Mutating a Nanobody Against a ToxN/AbiQ Family Toxin

The target is a type III toxin-antitoxin system toxin of the ToxN/AbiQ family from Alkaliphilus oremlandii, possibly a single domain of it: MRLVIQSELGFFLTHFFMGRETMDKLKFYEINTNYIQYLKKYDHRVPNIDYKEHNKFLCGVVLDVNGNKYYAPVSSLCKEQQTNFIIKNNKGKSIASLRLSFMLPVPDRVLTIKNFKDEDYKYRRLLMEELKYLVFCQENGQ

The starting binder is a nanobody of 113 residues: QVQLVESGGGLVQPGRSLRLSCAASGYTISNSPAAWYRQAPGKQRELVASIFALNLKIYADSVKGRFTISRDNGKNTVYLQMNSLKPEDTAVYYCNVDDGEYWGQGTQVTVSS

The predicted pose of the binder on its target:
Amino acid sequence: MRLVIQSELGFFLTHFFMGRETMDKLKFYEINTNYIQYLKKYDHRVPNIDYKEHNKFLCGVVLDVNGNKYYAPVSSLCKEQQTNFIIKNNKGKSIASLRLSFMLPVPDRVLTIKNFKDEDYKYRRLLMEELKYLVFCQENGQ
Amino acid sequence: QVQLVESGGGLVQPGRSLRLSCAASGYTISNSPAAWYRQAPGKQRELVASIFALNLKIYADSVKGRFTISRDNGKNTVYLQMNSLKPEDTAVYYCNVDDGEYWGQGTQVTVSS
Repeated sequence: MRLVIQSELGFFLTHFFMGRETMDKLKFYEINTNYIQYLKKYDHRVPNIDYKEHNKFLCGVVLDVNGNKYYAPVSSLCKEQQTNFIIKNNKGKSIASLRLSFMLPVPDRVLTIKNFKDEDYKYRRLLMEELKYLVFCQENGQ
Repeated sequence: QVQLVESGGGLVQPGRSLRLSCAASGYTISNSPAAWYRQAPGKQRELVASIFALNLKIYADSVKGRFTISRDNGKNTVYLQMNSLKPEDTAVYYCNVDDGEYWGQGTQVTVSS
């Protein structure tokens, strides 16, 4: 289930997941919102984050790109395009995507591991399903 | 009304360089992600390079190290500097802004002896 990565973004996302280093298991993170607002003062292309909506950059993964860390948000959008890494459930249905067009450089201090216990049950299950898929892709070089 | 006009394509020999331009009107380039895609005959359109917020740049592995995406906010224009061109770079090149929303008409690049 790596077809979108290998066929669409081929070597780019393969470099992300198949990097030289010993890779820690992927985790979902929250990004410090004051940091986002700070960045927006200098570049308005930094997207708005709405804490009240589950689909608006509330969590993401951290990717290591050439030794630099980037936050790639997760969204419920499933649009097939080469800048979206599609996330599928165990039945092969697209359920979310990593939005690579909205990646941000991040220092470690602005990230907090996402606490699933603070979310309602339905959303928690969705996040767990999404993360399971991403970890599977990581472990299989996707 | 948003318009994107690509220019700078042409016929060149392998190993040469070209610079593509994408001039935007009715849209401010500095407000969104921008990208260059290409499509060879009988192939699917493929991502070549993207430029995101905070000047993050991403390239297809096949062009990394040879191509450079950039933008000039004063001219409302996105560029693709293409160095060390190869026959496999032959394609129609398309400018894209707003993460897949707006597309130019394309400019032909042909790399041939």

Residues are numbered sequentially along each chain, without an antibody numbering scheme. All structures and binding outcomes here are computed predictions, not measurements.

The site centres on a target loop running from L100 to P105, hydrophobic apart from S101. On one side lie target residues L39 and D43 through V46, and on another the polar Q81, Q82, T83 and R99. Of the nanobody's three binding loops, CDR1 touches target H44, R45 and the central loop, CDR2 supplies a cluster of nonpolar side chains, and CDR3 faces the polar group. Each candidate is made from, and compared with, the working design, which is the best so far.

The first candidate is D99→G, in CDR3, a change predicted to decrease affinity for the target greatly. The binder's aspartate hydrogen bonds to target Q81, T83 and S101, forms a salt bridge with R99, and rests against S101 and F102. Glycine has no side chain to do this work, and the candidate cannot be placed reliably on the target. D99 stays.

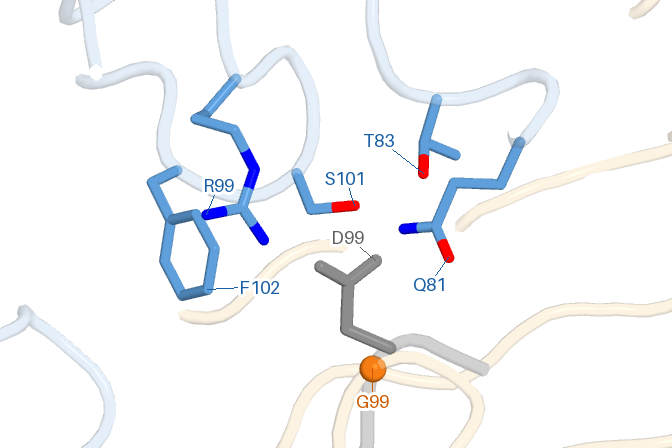
D99→G beside target Q81, T83, R99, S101 and F102, with the old side chain gray, the new residue orange and target residues blue. In every panel, a dashed line is a polar contact in that particular model; the text goes by what most predictions agree on, which may be fewer bonds.

For F52→Y, in CDR2, the computed verdict is strongly detrimental. The phenylalanine lies against target L100 and S101, whereas the tyrosine variant has no dependable binding position. Tyrosine adds only a hydroxyl, so the ring tip may lack room or a polar partner for it. The mutation is dropped.

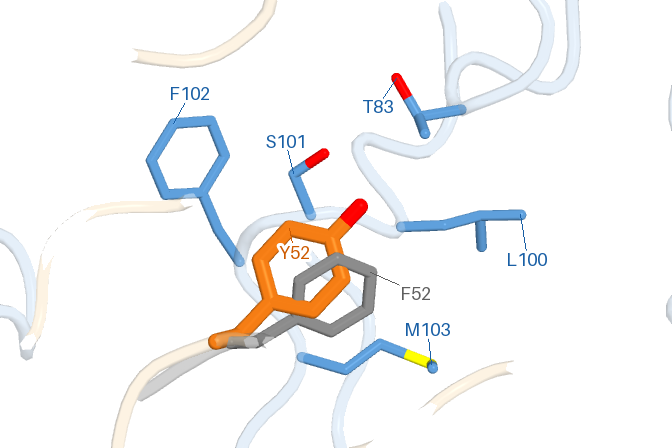
F52→Y with target T83 and L100 through M103.

The CDR3 mutation G100→S is modelled as a sharply affinity-reducing change. The glycine only grazes target K79 and Q81, and the serine variant yields no trustworthy complex, so contacts explain little. Glycine may permit a backbone turn that positions the neighbouring binder residue D99. It is retained.

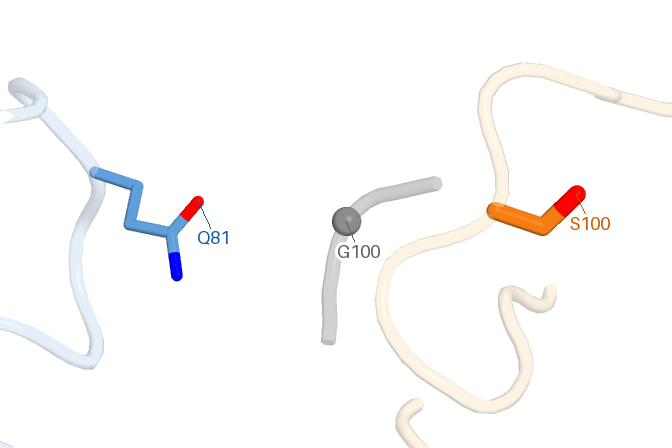
G100→S next to target Q81.

Carrying N31→S in CDR1, the binder is expected to hold the target about as strongly as the working design does. Asparagine hydrogen bonds to target H44, while the shorter serine merely brushes H44 and R45. That bond appears to contribute little, but with no gain from the change, N31 remains.

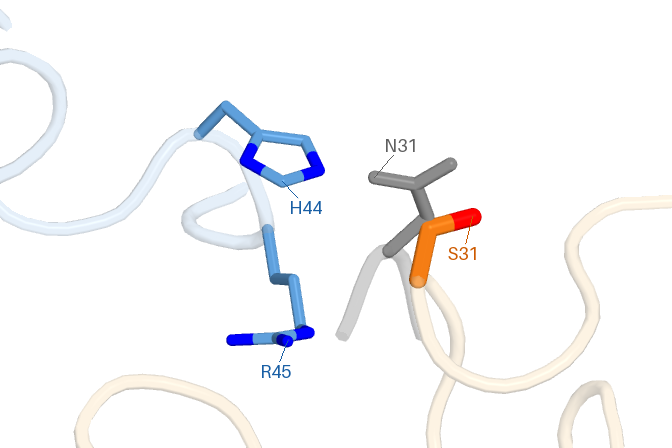
N31→S beside target H44 and R45.

After D98→G in CDR3, predicted affinity is much lower. The aspartate has no persistent contact with the target in this design, yet without it no reliable complex emerges. Contacts do not account for this. One possibility is that an extra glycine makes the loop bearing binder D99 too flexible. The starting sequence is still the working design.

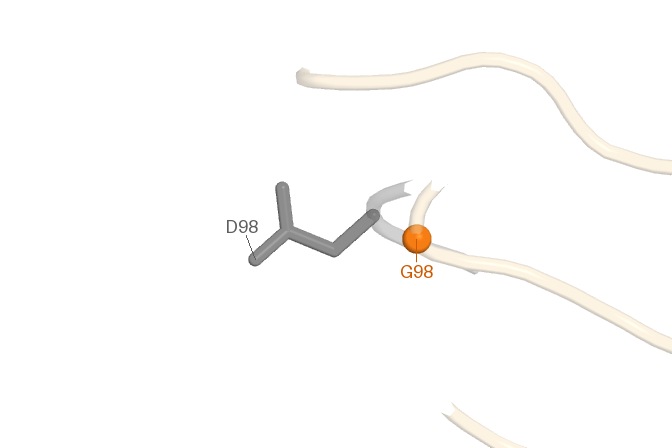
D98→G, with no target residue near enough to be drawn.

Within CDR2, the L54→W change increases the binder's predicted affinity. Leucine touches target L39, D43, V46 and P105 and makes a backbone hydrogen bond to D43. Tryptophan sits against L39, V46 and L104, and the nanobody shifts. Binder A53 gains a backbone-to-backbone hydrogen bond with target S101, while binder F52 and N31 reach target M103 and R45, respectively. In exchange, binder L47 lets go of target Q82, and binder A53 of target R45. The broad indole plausibly fills this hydrophobic patch better and seats CDR2 against the central loop. W54 enters the working design.

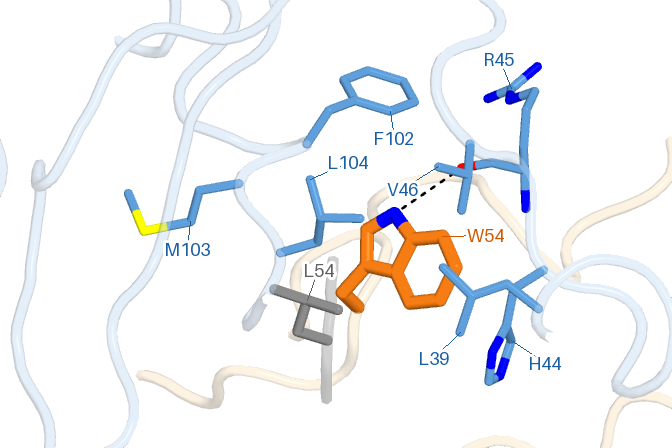
L54→W among target L39, H44, R45, V46 and F102 through L104.

The predicted verdict on D99→A is severely detrimental. In the working design, the aspartate still hydrogen bonds to target Q81, T83 and S101. Alanine's methyl group can accept none of these bonds, and the candidate finds no convincing placement. This suggests that the earlier glycine result reflects more than added flexibility. D99 is kept.

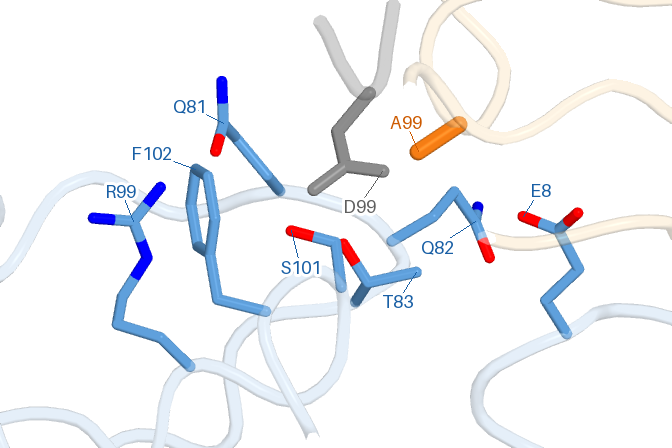
D99→A with target Q81, T83, R99, S101 and F102.

In the modelled complex, E101→G in CDR3 is roughly affinity-neutral. The glutamate's salt bridge with target K79 disappears, and the glycine makes no lasting contact. Binder G100 picks up a backbone hydrogen bond to that lysine, and binder D99 meets target F102, while binder N31 and I58 part from target R45 and F12. The gains may offset the losses, or the salt bridge may be worth little. E101 stays.

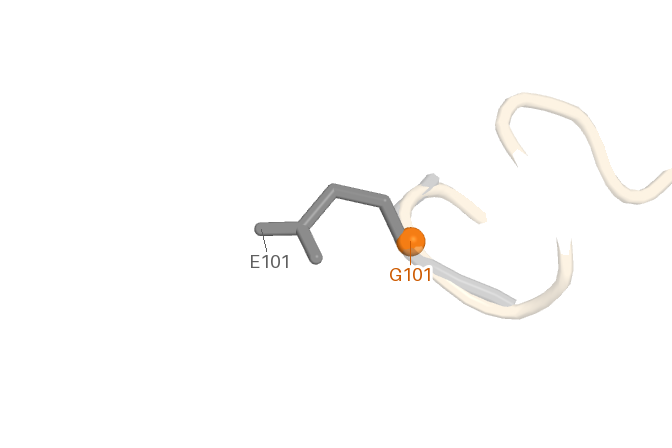
E101→G, with no target residue within drawing distance.

With P33→V in CDR1, the binder forms a far weaker predicted interaction than the working design. Proline lies against target S101 and F102, and the valine variant cannot be positioned with confidence. Both residues are small and nonpolar, so the likely difference is proline's ring, which restrains the backbone and presents a compact surface. Proline is retained.

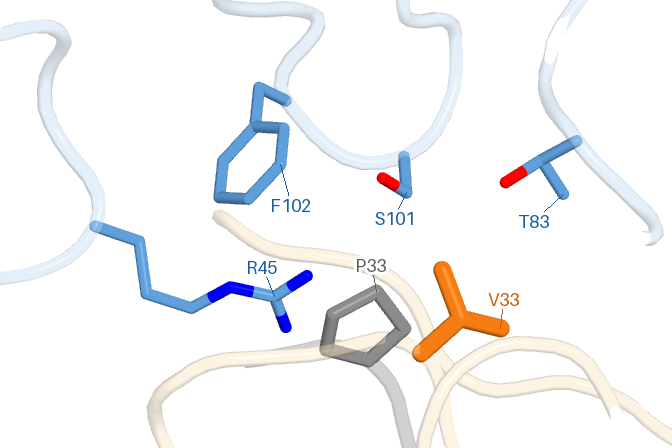
P33→V near target R45, T83, S101 and F102.

After L56→M in CDR2, computed affinity is lower. Leucine contacts target M103, whereas the longer methionine reaches L63 and Y70. The nanobody moves, separating binder W54 from target L39 and binder I58 from target F12. The new contacts apparently fail to repay the disturbed packing, even though the position stays hydrophobic. The working design keeps L56.

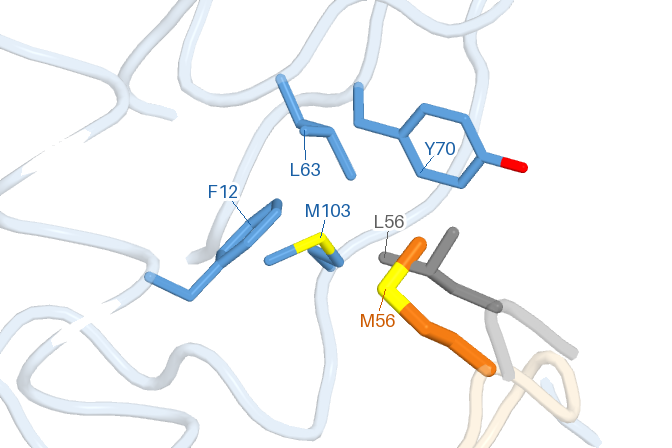
L56→M among target F12, L63, Y70 and M103.

The D99→N change greatly decreases the binder's expected affinity. In place of the aspartate's hydrogen bonds to target Q81, T83 and S101, there is no well-defined complex. Asparagine is nearly the same size, but it is neutral and exchanges an accepting oxygen for a donating amide nitrogen. This polar pocket, with target R99 nearby, seems to need the carboxylate itself. The mutation is discarded.

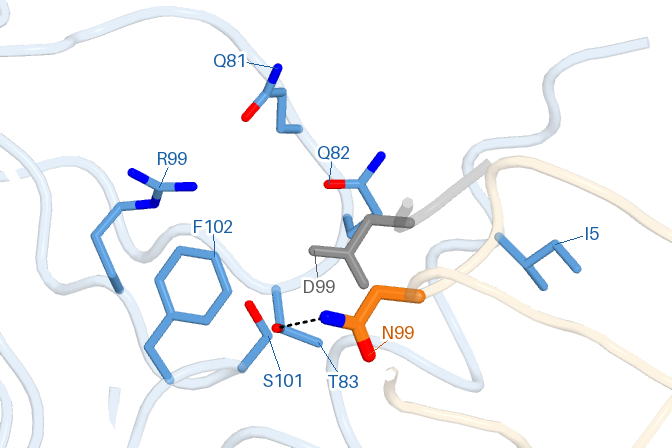
D99→N facing target Q81, Q82, T83, R99 and S101.

For F52→Q, the modelled verdict is detrimental. Phenylalanine now spans target L100, S101 and M103, of which glutamine keeps only S101. As the nanobody shifts, binder L47, L56 and D99 gain contacts with target Q82, Y70 and S101, respectively. However, binder A53 loses its backbone bond to target S101 and its contact with F102, and binder N31 leaves target R45. Taken with the tyrosine result, this points to a preference for a wholly nonpolar ring. F52 remains.

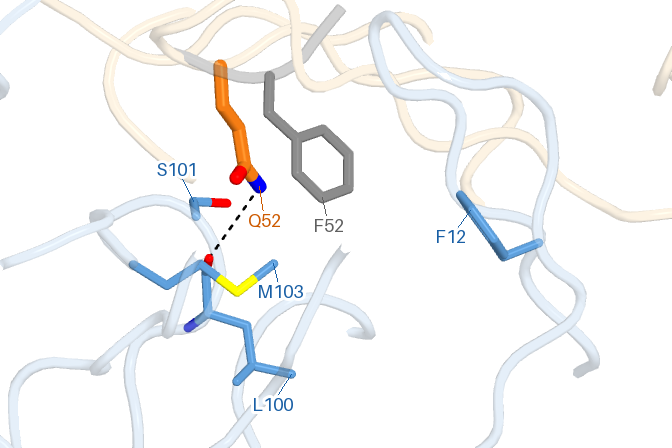
F52→Q with target F12, L100, S101 and M103.

The CDR2 mutation K57→L is predicted to be an affinity-enhancing change. Lysine has no consistent partner on the target, but leucine lies against Q6, in a target strand, and their backbones hydrogen bond. The nanobody resettles, so that binder L47 regains target Q82 and binder L56 reaches target Y70. Binder I58 loses target F12, and binder E101 its salt bridge with target K79. Since lysine has the same backbone groups, leucine probably helps by letting the two chains lie closer. The working design now carries W54 and L57.

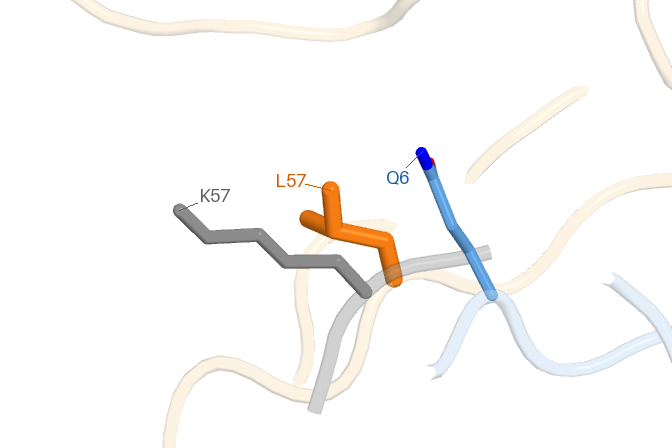
K57→L alongside target Q6.

Carrying Y59→K in CDR2, the binder approximately matches the working design in computed binding strength. Tyrosine shares a backbone-to-backbone hydrogen bond with target V4 and leans on Q6 and F11. Lysine preserves that bond and the Q6 packing, gives up F11, and adds a hydrogen bond to Q6. The backbone pairing may matter more here than the side chain. Y59 is left in place.

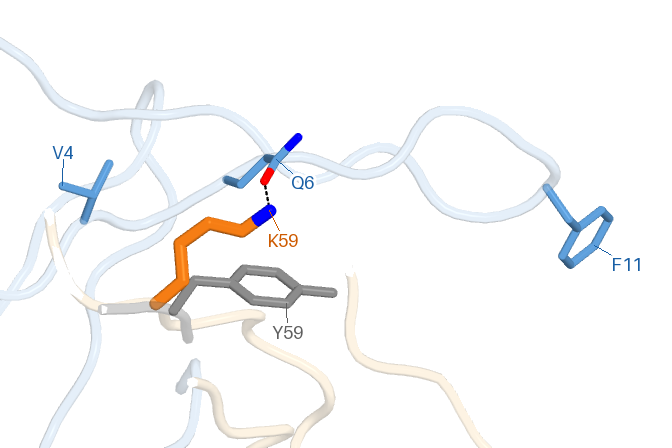
Y59→K beside target V4, Q6 and F11.

After D99→L, expected affinity is far lower. Here the aspartate hydrogen bonds to target Q81, T83 and S101, pairs its charge with R99, and touches F102. The leucine variant has no credible bound arrangement. As with glycine, alanine and asparagine, the missing carboxylate is the likely cause, and nonpolar bulk does not replace it. D99 stays.

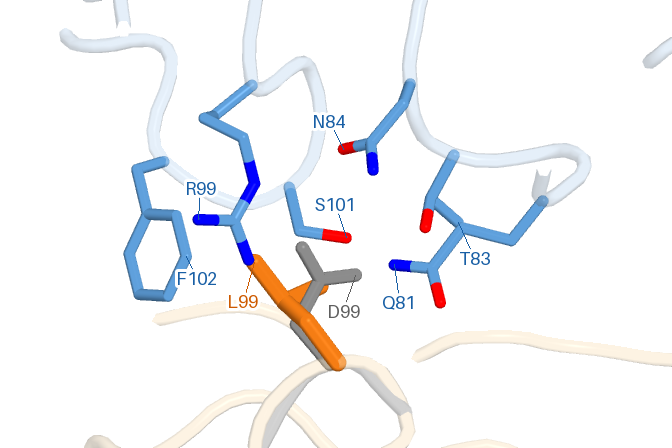
D99→L among target Q81, T83, N84, R99, S101 and F102.

The W54→L change, which restores the starting residue, greatly decreases predicted affinity. Tryptophan now contacts target L39, H44, V46, L104 and P105 and hydrogen bonds to the backbone of target R45. Leucine recovers its original contacts, including those with D43, but misses H44, L104 and the R45 bond. The large loss suggests that the indole remains important alongside binder L57, and W54 is kept.

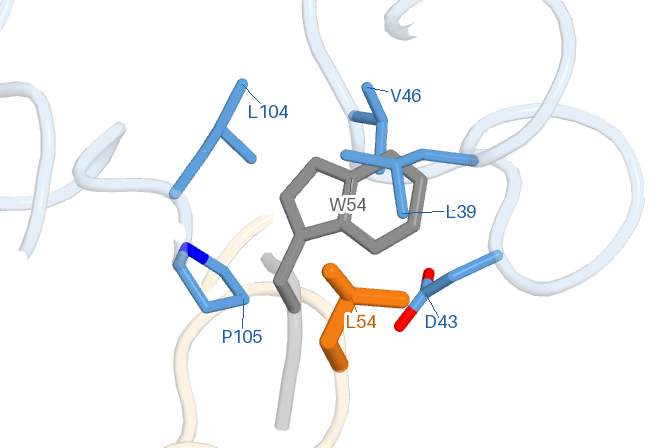
W54→L with target L39, D43, V46, L104 and P105.

For W54→Q, the computed verdict is strongly detrimental. Glutamine touches target L104 and P105 but loses L39, H44, V46 and the bond to the target R45 backbone. Binder L56 also comes away from target M103. Glutamine can donate a hydrogen bond and leucine is hydrophobic, but tryptophan appears to suit this patch by combining both properties in a large, flat ring system. The working design is unchanged.

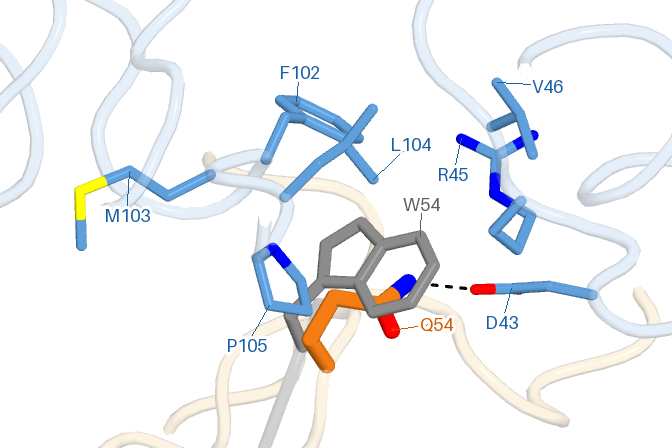
W54→Q near target D43, R45, V46 and F102 through P105.

The best design overall carries L54→W and K57→L. It is predicted to bind far better than the starting nanobody, although confidence in its modelled interface is only moderate.

Its sequence is: QVQLVESGGGLVQPGRSLRLSCAASGYTISNSPAAWYRQAPGKQRELVASIFAWNLLIYADSVKGRFTISRDNGKNTVYLQMNSLKPEDTAVYYCNVDDGEYWGQGTQVTVSS

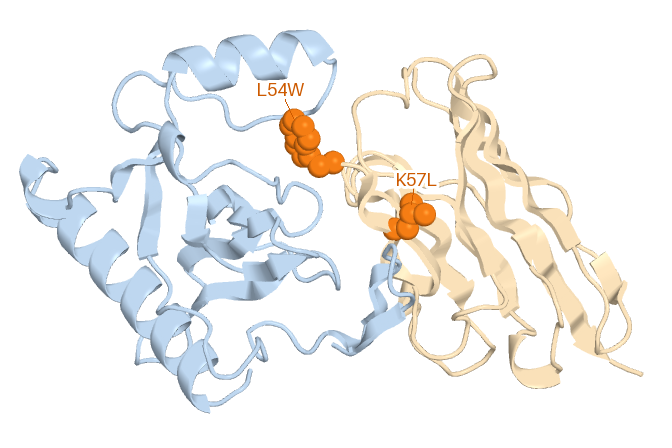
The whole final complex, with the target pale blue, the binder pale orange and the side chains from L54→W and K57→L as orange spheres.

For this target, the predictions favor a charged anchor alongside closely fitted nonpolar packing. The anchor is aspartate at binder position 99, whose carboxylate meets target Q81, T83, S101 and R99. The packing comes from tryptophan at 54, against target L39, V46, L104 and P105, and from proline at 33, phenylalanine at 52 and leucine at 56 along the target's central loop. Leucine at 57 extends the interface along the target strand containing V4 and Q6, where binder positions 57 and 59 make backbone hydrogen bonds.

The predictions argue against removing the anchor's charge, shrinking the tryptophan, adding polarity at 52, or assuming that similar nonpolar residues are interchangeable at 33 and 56. They also favor preserving binder D98 and G100, which may shape the anchor's loop and which, in the final design, form a salt bridge with target R45 and a backbone hydrogen bond to target K79, respectively. Binder positions 31, 59 and 101 look more permissive, accepting serine, lysine and glycine, in that order, with little change in predicted affinity.